# Reading an Arginine-Edged Strand: Edits to a Minibinder for a PRC-Barrel Domain

The most distinctive feature of this site is an arginine. It sits in a loop of the target just past the end of an exposed strand, long, positively charged and within reach of several parts of the binder at once. The target is a PRC-barrel domain-containing protein from an unclassified member of the Candidatus Altiarchaeales, and the binder is a 92-residue minibinder.

Every structure here, and every gain, loss or tie, was computed; nothing was measured in a laboratory.

Target sequence: MKATKIIGLNVVDKAGIKVGKISNVELRVPREGNAGMPLASSDINVLSFECSEGLLKKKFKIKPEQIFSVGEYVLLNVKKNEISSE

Starting binder sequence: GEEEEEEEKKFFSSKGPRTIRIDFSDKDRPSIYFPEFDKEYDLEEFINIMNSGKKYPNTPFPPFAPKNPEEEKLIEDLFNLIREFFSDFLSQ

Predicted complex (target, then binder):
């Protein structure tokens, strides 16, 4: 899944409730490759996405494993109240 | 400055992976944040400096100090990825 395809999409939880719009991505930049292998650009991975319904609104931190599908919108496999929020 | 040099050493000297946050909430002014340095840059300005290239040490964006060719390639690939994010965002 490419992070650039998700930016700006609306997010809906598994019950169809709107969570917000993807506005932020957090990336991991490893120092070493897996198991002593040389580093590769494919080792850069997404830790989380952030979405909200607007400025000054509650922000939700979505982990990649919580995403069920990506199309016209991002569909989650969890309910809104199960998402980490700040 | 001396504080920036210490933060660069921490970036590569810590045992865990680094994190970078790219924020597109303001379509006119996307930004990139480096938590380990507590530094945030305008994404377009950051990319322009990266594209000017090999003059990093004399800019307000201190160079990341890779210790070997693998880290150098990782930094270059990271910059290319960031450049792709920015390019895709602007082409919309």
């Amino acid at each position: 899944m490419k992070a650039t395809k998700i930016i700006g999409l609306n997010v809906v939880d598994k019950a169809g409730i709107k969570v917000g719009k993807i506005s932020n991505v957090e990336l991991r930049v490893p120092r070493e490759g897996n198991a002593g292998m040389p580093l590769a650009s494919s080792d850069i991975n997404v830790l989380s996405f952030e979405c909200s319904e607007g400025l000054l609104k509650k922000k939700f931190k979505i982990k990649p494993e919580q995403i069920f599908s990506v199309g016209e919108y991002v569909l989650l496999n969890v309910k809104k109240n199960e998402i980490s929020s700040e | 400055g001396e504080e920036e040099e210490e933060e660069e050493k921490k970036f590569f000297s810590s045992k865990g992976p680094r994190t970078i946050r790219i924020d597109f909430s303001d379509k006119d002014r996307p930004s990139i944040y480096f938590p380990e340095f507590d530094k945030e840059y305008d994404l377009e300005e950051f990319i322009n400096i990266m594209n000017s290239g090999k003059k990093y040490p004399n800019t307000p964006f201190p160079p990341f100090a890779p210790k070997n060719p693998e880290e150098e390639k990782l930094i270059e690939d990271l910059f290319n990825l960031i450049r792709e994010f920015f390019s895709d965002f602007l082409s919309q």

The arginine is the target's Arg31. In the starting model, the binder's Ser14, Lys15 and Gly16 all hydrogen-bonded to it from a loop. The binder's first strand, from Arg18 onward, then ran alongside the target strand that includes Val25, Leu27 and Val29, joined to it backbone to backbone. The binder's third helix covered a greasy patch nearby, with Leu74, Leu78, Leu81 and Phe85 facing the target. Each candidate below was compared with the baseline, meaning the best design so far.

## Thr19Ile

This edit swapped a small polar residue on the binder's first strand for a larger, oily one. The Thr19Ile variant was predicted to bind more strongly than the starting design, and it became the new baseline. Thr19 had made only slight contact with the target's Glu26, Leu27 and Leu47, whereas Ile19 rested firmly against Glu26. The extra hydrophobic bulk may have helped, though contacts also shifted along the third helix: Leu81 gained Ala40, while Leu74 lost Leu39.

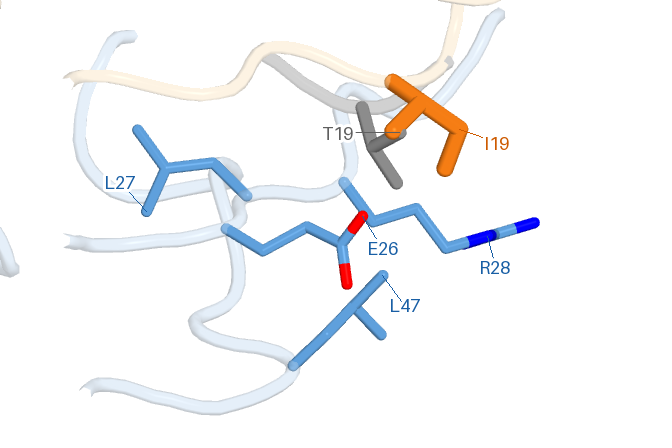
Close-up of Thr19Ile near the target's Glu26, Leu27, Arg28 and Leu47, with the old side chain in gray, the new one in orange and the target in blue. Each close-up shows one of several predicted models, with close polar atoms joined by dashes; the description keeps to bonds found in a majority of the models.

## Arg18Leu

One position earlier on the same strand, this edit replaced a charged side chain with an oily one. Carrying Arg18Leu, the complex with the target was predicted to be more stable than the baseline, so the edit was kept. Both residues held the backbone pairing with the target's Val29, and both lay against Arg31. The difference was charge: Arg18 had placed one positive group close to another. Removing that repulsion is a likely reason for the gain.

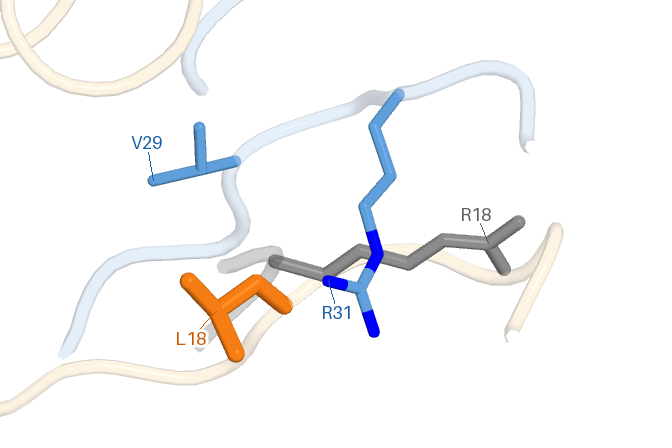
Close-up of Arg18Leu beside the target's Val29 and Arg31.

## Pro17Ala with Ile19Thr

This candidate trimmed the proline just before the strand and returned position 19 to threonine. Applied to the baseline, the pair was predicted to disfavor binding, and it was set aside. Ala17 still touched the target's Arg28, as Pro17 had. Thr19 kept its contact with Glu26 but lost the one Ile19 had made with Arg28. That fits the earlier gain from isoleucine at this position, but with two edits together the share of each is unknown.

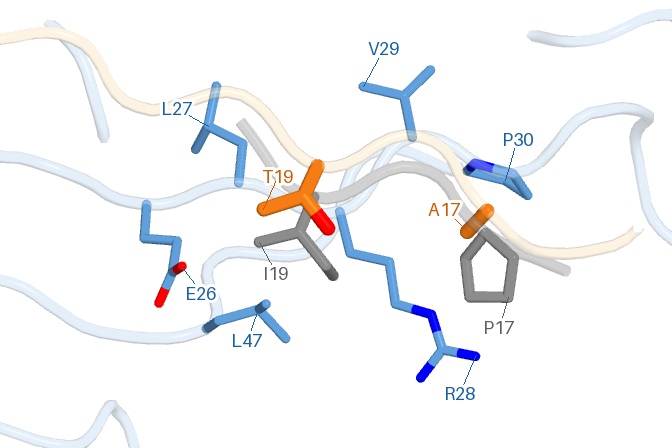
Close-up of Pro17Ala and Ile19Thr with the target's Glu26, Leu27, Arg28, Val29, Pro30 and Leu47.

## Ser14Leu

In the loop facing Arg31, this edit exchanged a small polar residue for an oily one. The Ser14Leu variant was predicted to bind about as strongly as the baseline, which stayed as it was. Ser14 had hydrogen-bonded to the target's Arg31 through its side chain. Leu14 could not, but its backbone made a hydrogen bond to Arg31 and its side chain lay against the same residue. One kind of contact seems to have stood in for the other.

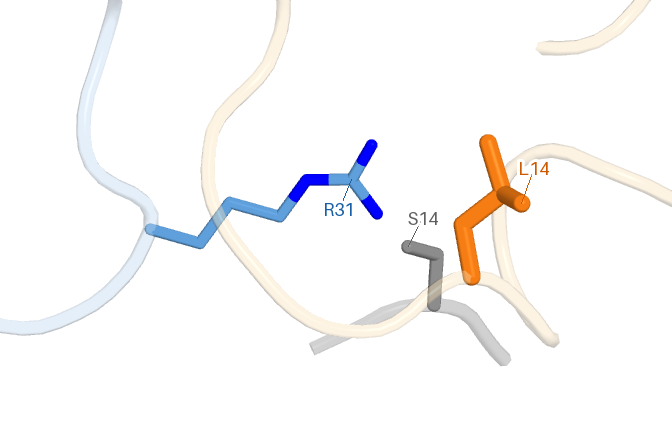
Close-up of Ser14Leu facing the target's Arg31.

## Leu18Gln

Here the leucine at the start of the strand became a polar, uncharged glutamine. Carrying Leu18Gln, the complex was predicted to be less stable than the baseline, and the edit was dropped. On contacts alone it looked attractive: Gln18 kept the backbone pairing with the target's Val29, still touched Arg31 and added a hydrogen bond to it. A plausible inference is that the new bond did not repay the cost of putting a polar group where an oily one had sat.

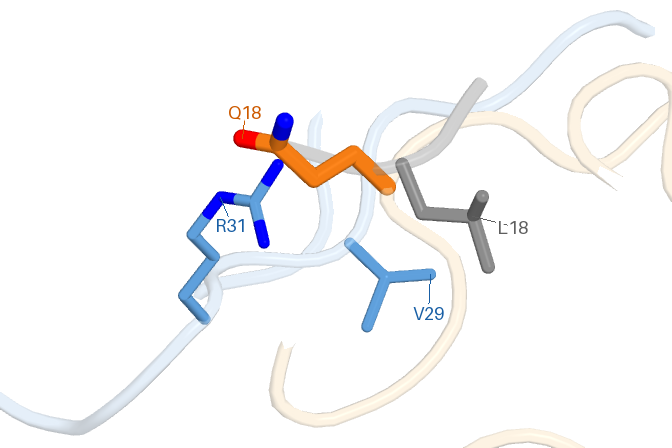
Close-up of Leu18Gln beside the target's Val29 and Arg31.

## Ile22Val

This edit shortened an oily side chain further along the strand. Applied to the baseline, Ile22Val was predicted to be neutral for binding, and the baseline was unchanged. Val22 kept the backbone pairing with the target's Val25 but lost the side-chain contact Ile22 had made there. Elsewhere, the binder's Glu84 gained a hydrogen bond to Ser41 and Phe85 reached Ala3. Those gains may have offset the small loss of bulk.

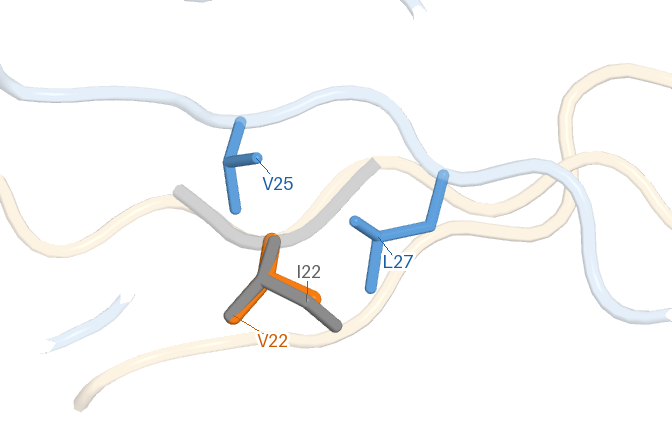
Close-up of Ile22Val near the target's Val25 and Leu27.

## Leu81Thr

On the third helix, this edit replaced an oily leucine with a smaller residue that carries a hydroxyl. The Leu81Thr variant was predicted to bind about as strongly as the baseline, and it was not carried forward. Leu81 had rested on the target's Leu39 and Ala40. Thr81 kept both, also touched Ser41 and Ile44, and hydrogen-bonded to the backbone of Leu39. The added contacts may have made up for the lost hydrophobic surface.

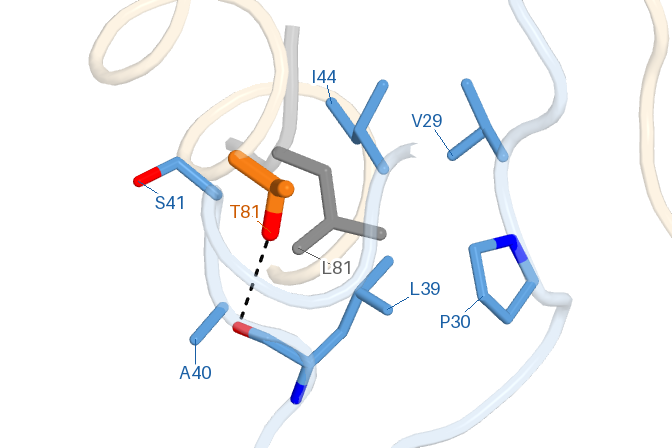
Close-up of Leu81Thr among the target's Val29, Pro30, Leu39, Ala40, Ser41 and Ile44.

## Leu18Trp with Asp23Gly

This candidate put a large aromatic residue at position 18 and removed the side chain at position 23, near the strand's far end. Carrying both edits, the complex was predicted to be about as stable as the baseline, which stayed in place. Trp18 kept the pairing with the target's Val29 and lay against both Val29 and Arg31. Gly23 lost most of Asp23's contact with Asn24. A gain at one position may have hidden a loss at the other; the pair cannot tell us.

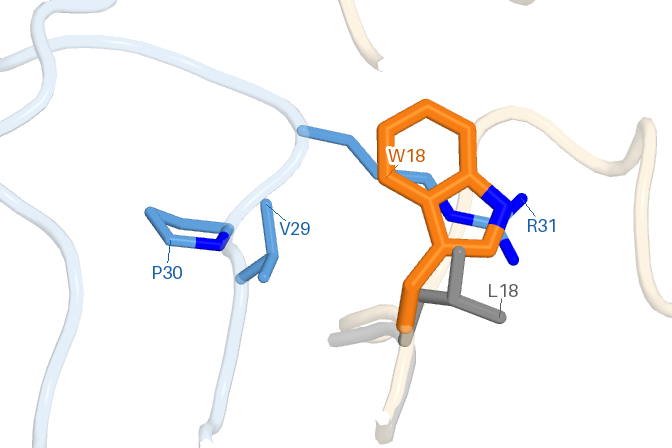
Close-up of Leu18Trp with the target's Val29, Pro30 and Arg31.

## Pro17Gln with Leu81Gln

Two glutamines went in here, one before the strand and one on the third helix. Applied to the baseline, the pair was predicted to disfavor binding and was not kept. Gln17 added a hydrogen bond to the target's Arg28, while Gln81 touched Leu39 and Ile44 but no longer Ala40. The binder's Gly16 also lost its backbone hydrogen bond to Arg31. Added polarity on a largely oily helix face may have hurt, but neither edit can be blamed alone.

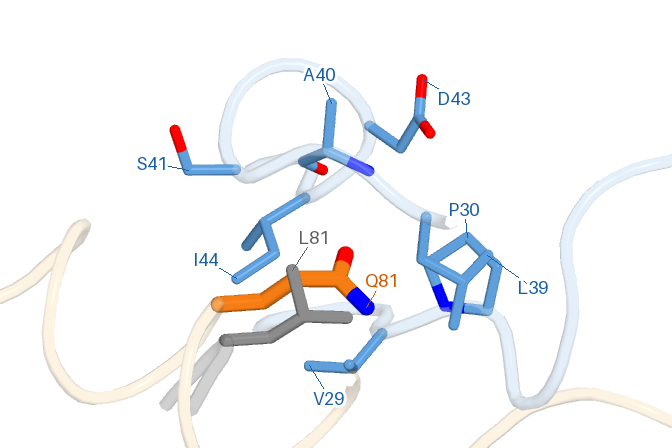
Close-up of Leu81Gln among the target's Val29, Pro30, Leu39, Ala40, Ser41, Asp43 and Ile44.

## Leu18Asp

This edit gave position 18 a short, negatively charged side chain, which on paper might attract the target's Arg31. The Leu18Asp variant was predicted to bind far less strongly than the baseline, and it was rejected. The modelling gave no placement of the binder worth trusting, so there are no new contacts to interpret. Leu18 had paired with Val29 and lain against Arg31. The likely lesson is that opposite charge alone does not replace an oily side chain here.

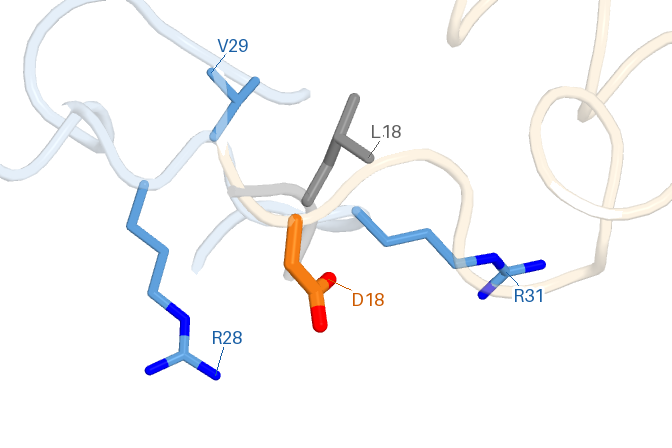
Close-up of Leu18Asp near the target's Arg28, Val29 and Arg31.

## Gln92His

At the very end of the binder chain, this edit replaced one polar residue with another that carries a ring. Carrying Gln92His, the complex was predicted to be about as stable as the baseline, which did not change. Neither Gln92 nor His92 held a steady contact with the target, so little effect would be expected.

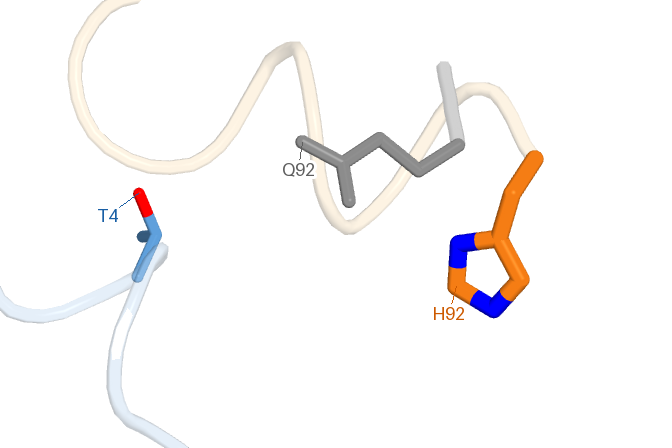
Close-up of Gln92His near the target's Thr4.

## Phe11Tyr with Ser14Thr

This candidate added a hydroxyl to an aromatic ring on the first helix and a methyl group to the serine in the loop. Applied to the baseline, the pair was predicted to disfavor binding, and it was left behind. Phe11 had made a backbone hydrogen bond to the target's Arg31, and Tyr11 had no steady contact. Ser14's hydrogen bond to Arg31 also vanished, with Thr14 only grazing it. Weaker engagement of Arg31 may explain the result, but the two edits cannot be separated.

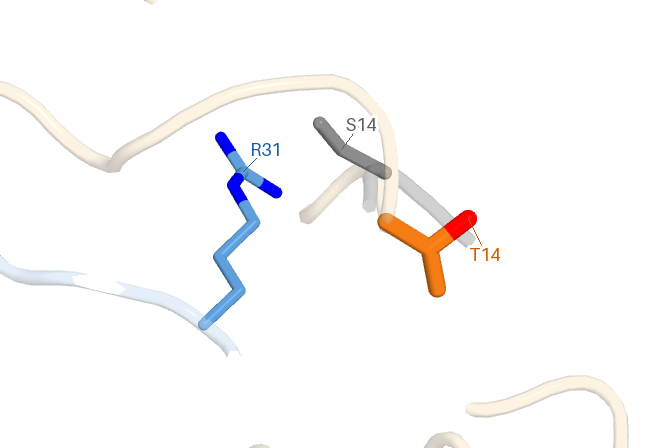
Close-up of Ser14Thr near the target's Arg31.

## Ile20Tyr

In the middle of the strand, this edit replaced a branched oily residue with a large aromatic one bearing a hydroxyl. The Ile20Tyr variant was predicted to bind far less strongly than the baseline, so the isoleucine stayed. Ile20 had paired with the target's Leu27 through its backbone and rested on Leu27 and Val29. With tyrosine, the model offered no reliable placement. The extra size may simply not fit.

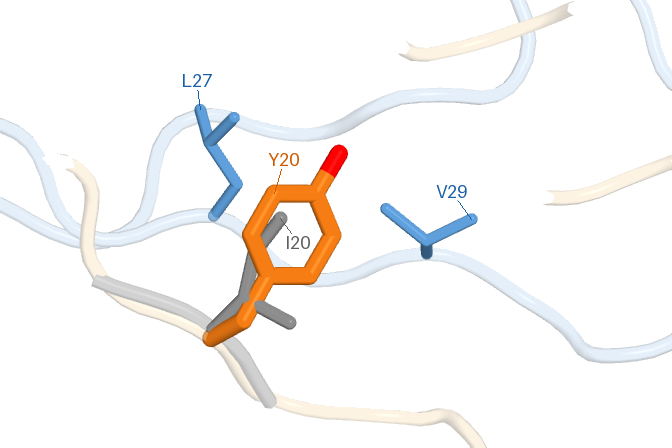
Close-up of Ile20Tyr near the target's Leu27 and Val29.

## Gly16Trp with Ile19Tyr

Two large aromatic residues entered together, one in the loop and one on the strand. Carrying both, the complex was predicted to be less stable than the baseline, and neither edit was kept. Trp16 lay across the target's Val29, Pro30 and Arg31, but the backbone hydrogen bonds from Gly16 and Phe11 to Arg31 were gone. Tyr19 kept Arg28 and gained Leu47 while losing Glu26. The new surface contact apparently did not compensate, though the blame cannot be divided.

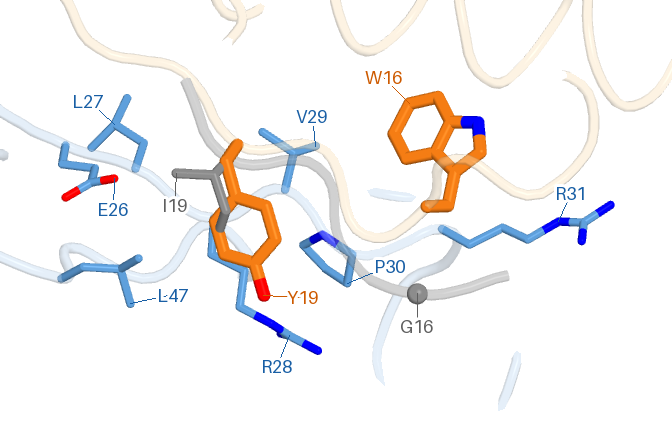
Close-up of Gly16Trp and Ile19Tyr with the target's Glu26, Leu27, Arg28, Val29, Pro30, Arg31 and Leu47.

## Phe12Trp

On the first helix, this edit exchanged one aromatic residue for a larger one. Applied to the baseline, Phe12Trp was predicted to favor binding, and it became part of the new baseline. Phe12 had no steady contact with the target, whereas Trp12 lay against Arg31. A broad aromatic surface commonly suits an arginine, which is a reasonable explanation. Further away, the binder's Asp88 hydrogen-bonded to Thr4 and Gln92 to the backbone of Ile7, while Ile20 lost its contact with Val29.

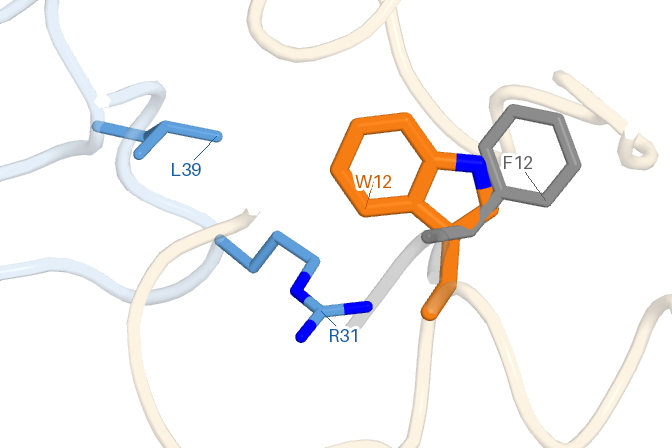
Close-up of Phe12Trp near the target's Arg31 and Leu39, with the old binder laid onto the new pose.

## Pro17Asp

This edit turned the proline before the strand into a negatively charged residue. The Pro17Asp variant was predicted to bind far less strongly than the baseline, and it was discarded. Asp17 did form a salt bridge with the target's Arg28. However, the backbone hydrogen bonds that Phe11, Gly16 and Pro17 had made to Arg31 disappeared, as did Leu18's contact with it. One inference is that the new charge pair came at too high a price around Arg31.

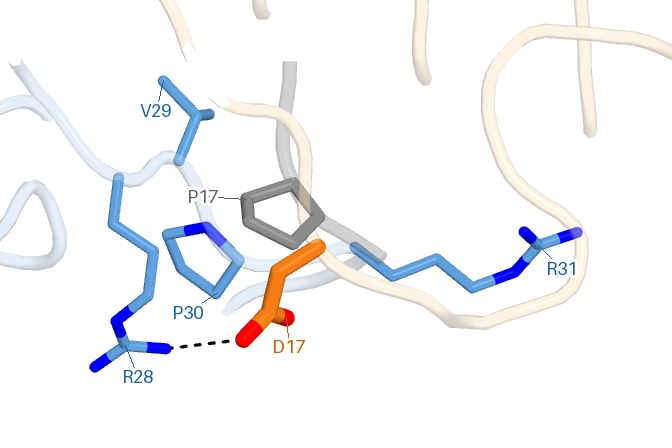
Close-up of Pro17Asp with the target's Arg28, Val29, Pro30 and Arg31.

## Pro17Ala with Ile20Gln

This candidate again put alanine at position 17, now alongside a polar glutamine in mid-strand. Carrying both edits, the complex was predicted to be far less stable than the baseline, which was retained. Pro17 had touched Arg28 and hydrogen-bonded to Arg31 through its backbone, while Ile20 had paired with Leu27. No dependable placement emerged for the variant. Glutamine's polarity is a plausible problem in this oily stretch, but the alanine may have contributed.

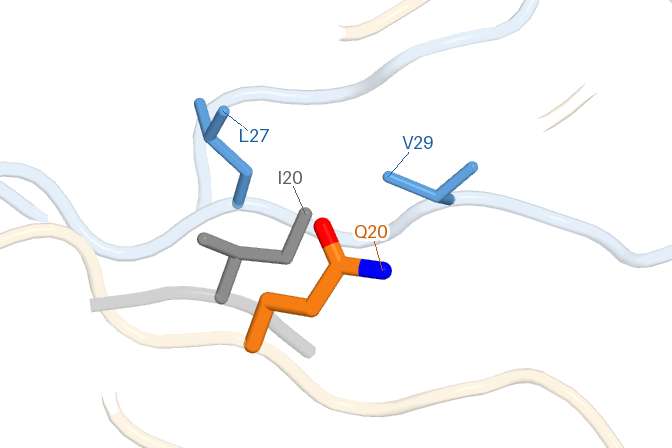
Close-up of Ile20Gln near the target's Leu27 and Val29.

## Arg21Asn with Ile22Leu

Two neighbors on the strand changed here, a long charged residue to a short polar one and one oily residue to another of equal size. Applied to the baseline, the pair was predicted to favor binding, and both edits were carried forward. The local contacts do not explain this: Arg21 gave up a salt bridge with the target's Glu26, and Leu22 kept the pairing with Val25 but lost its side-chain contact. The gains lay on the third helix, where Glu84 hydrogen-bonded to the backbone of Ala3, and Asp88 to the backbones of Ile6 and Ile7. Which edit mattered is unknown.

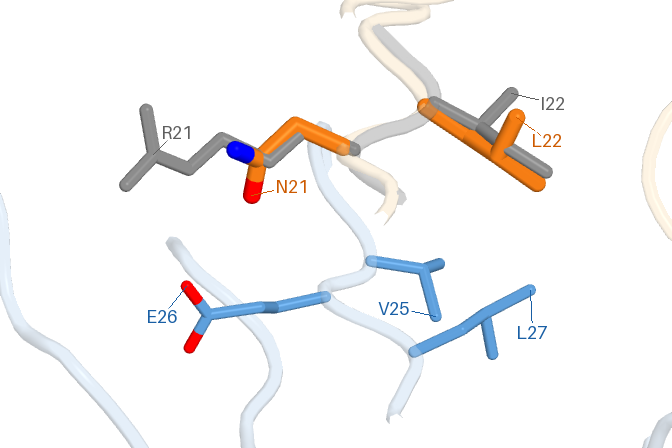
Close-up of Arg21Asn and Ile22Leu near the target's Val25, Glu26 and Leu27.

## Phe89Ile

Near the end of the third helix, this edit replaced an aromatic ring with a smaller branched side chain. The Phe89Ile variant was predicted to bind less strongly than the baseline, so phenylalanine stayed. Both residues rested on the target's Ile7. The smaller side chain may cover it less well, and the binder also lost Glu84's hydrogen bond to the backbone of Ala3 and Asp88's to that of Ile6.

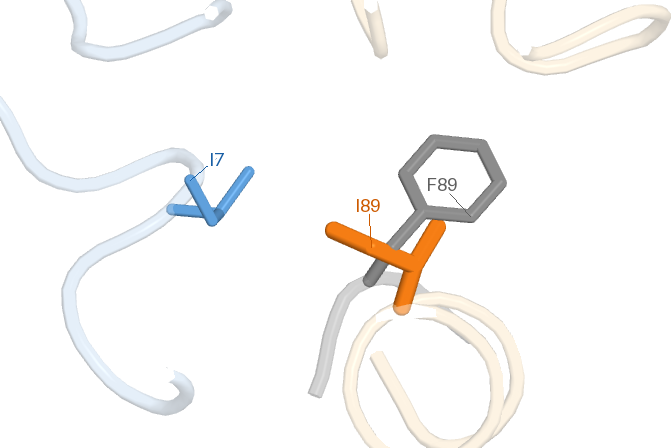
Close-up of Phe89Ile near the target's Ile7.

## The design that came out on top

The best design was the one carrying Phe12Trp, Arg18Leu, Thr19Ile, Arg21Asn and Ile22Leu together. It was predicted to bind far more strongly than the starting design.

Final binder sequence: GEEEEEEEKKFWSSKGPLIINLDFSDKDRPSIYFPEFDKEYDLEEFINIMNSGKKYPNTPFPPFAPKNPEEEKLIEDLFNLIREFFSDFLSQ

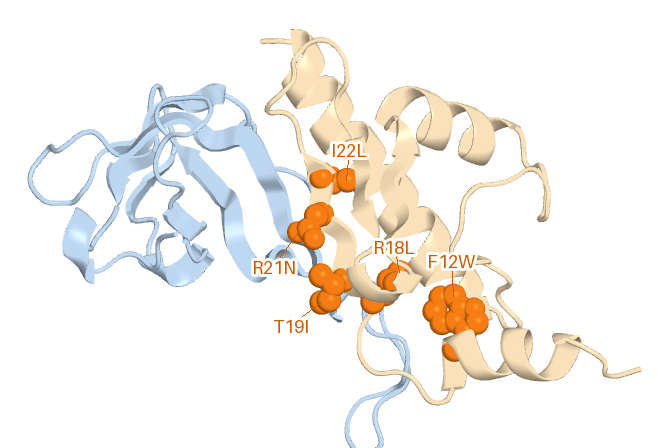
The whole final complex, with the target in pale blue, the binder in pale orange and the side chains that differ from the start shown as orange spheres.

## What this target wants from a binder

The predictions favor a strand that pairs with the target's Val25, Leu27 and Val29 while showing them oily side chains of moderate size. At position 18, leucine did better than arginine, glutamine or aspartate; tryptophan was tolerated, at least alongside Asp23Gly. At 19, isoleucine beat threonine. At 20, isoleucine is the safe choice: tyrosine was predicted to be very costly, and glutamine fared as badly in company with another edit. Position 22 is more forgiving, since valine matched isoleucine and leucine belonged to a winning pair.

Around Arg31, the predictions favor an aromatic residue at position 12, with tryptophan ahead of phenylalanine, and no positive charge close by at 18. Glycine at 16 and proline at 17 are worth keeping. Aspartate at 17 was strongly disfavored on its own, while the other replacements at these two positions were tested only in losing pairs. Position 14 accepted leucine.

On the third helix, phenylalanine is favored over isoleucine at 89, against Ile7. Position 81 took threonine without loss, while glutamine there appeared only in a losing pair. Glu84 and Asp88 are worth preserving for their modelled hydrogen bonds to the target's backbone, though neither was itself varied.

The main thing to avoid is trading a good fit for one attractive polar contact. Leu18Gln gained a hydrogen bond and Pro17Asp a salt bridge, yet the predictions disfavored both.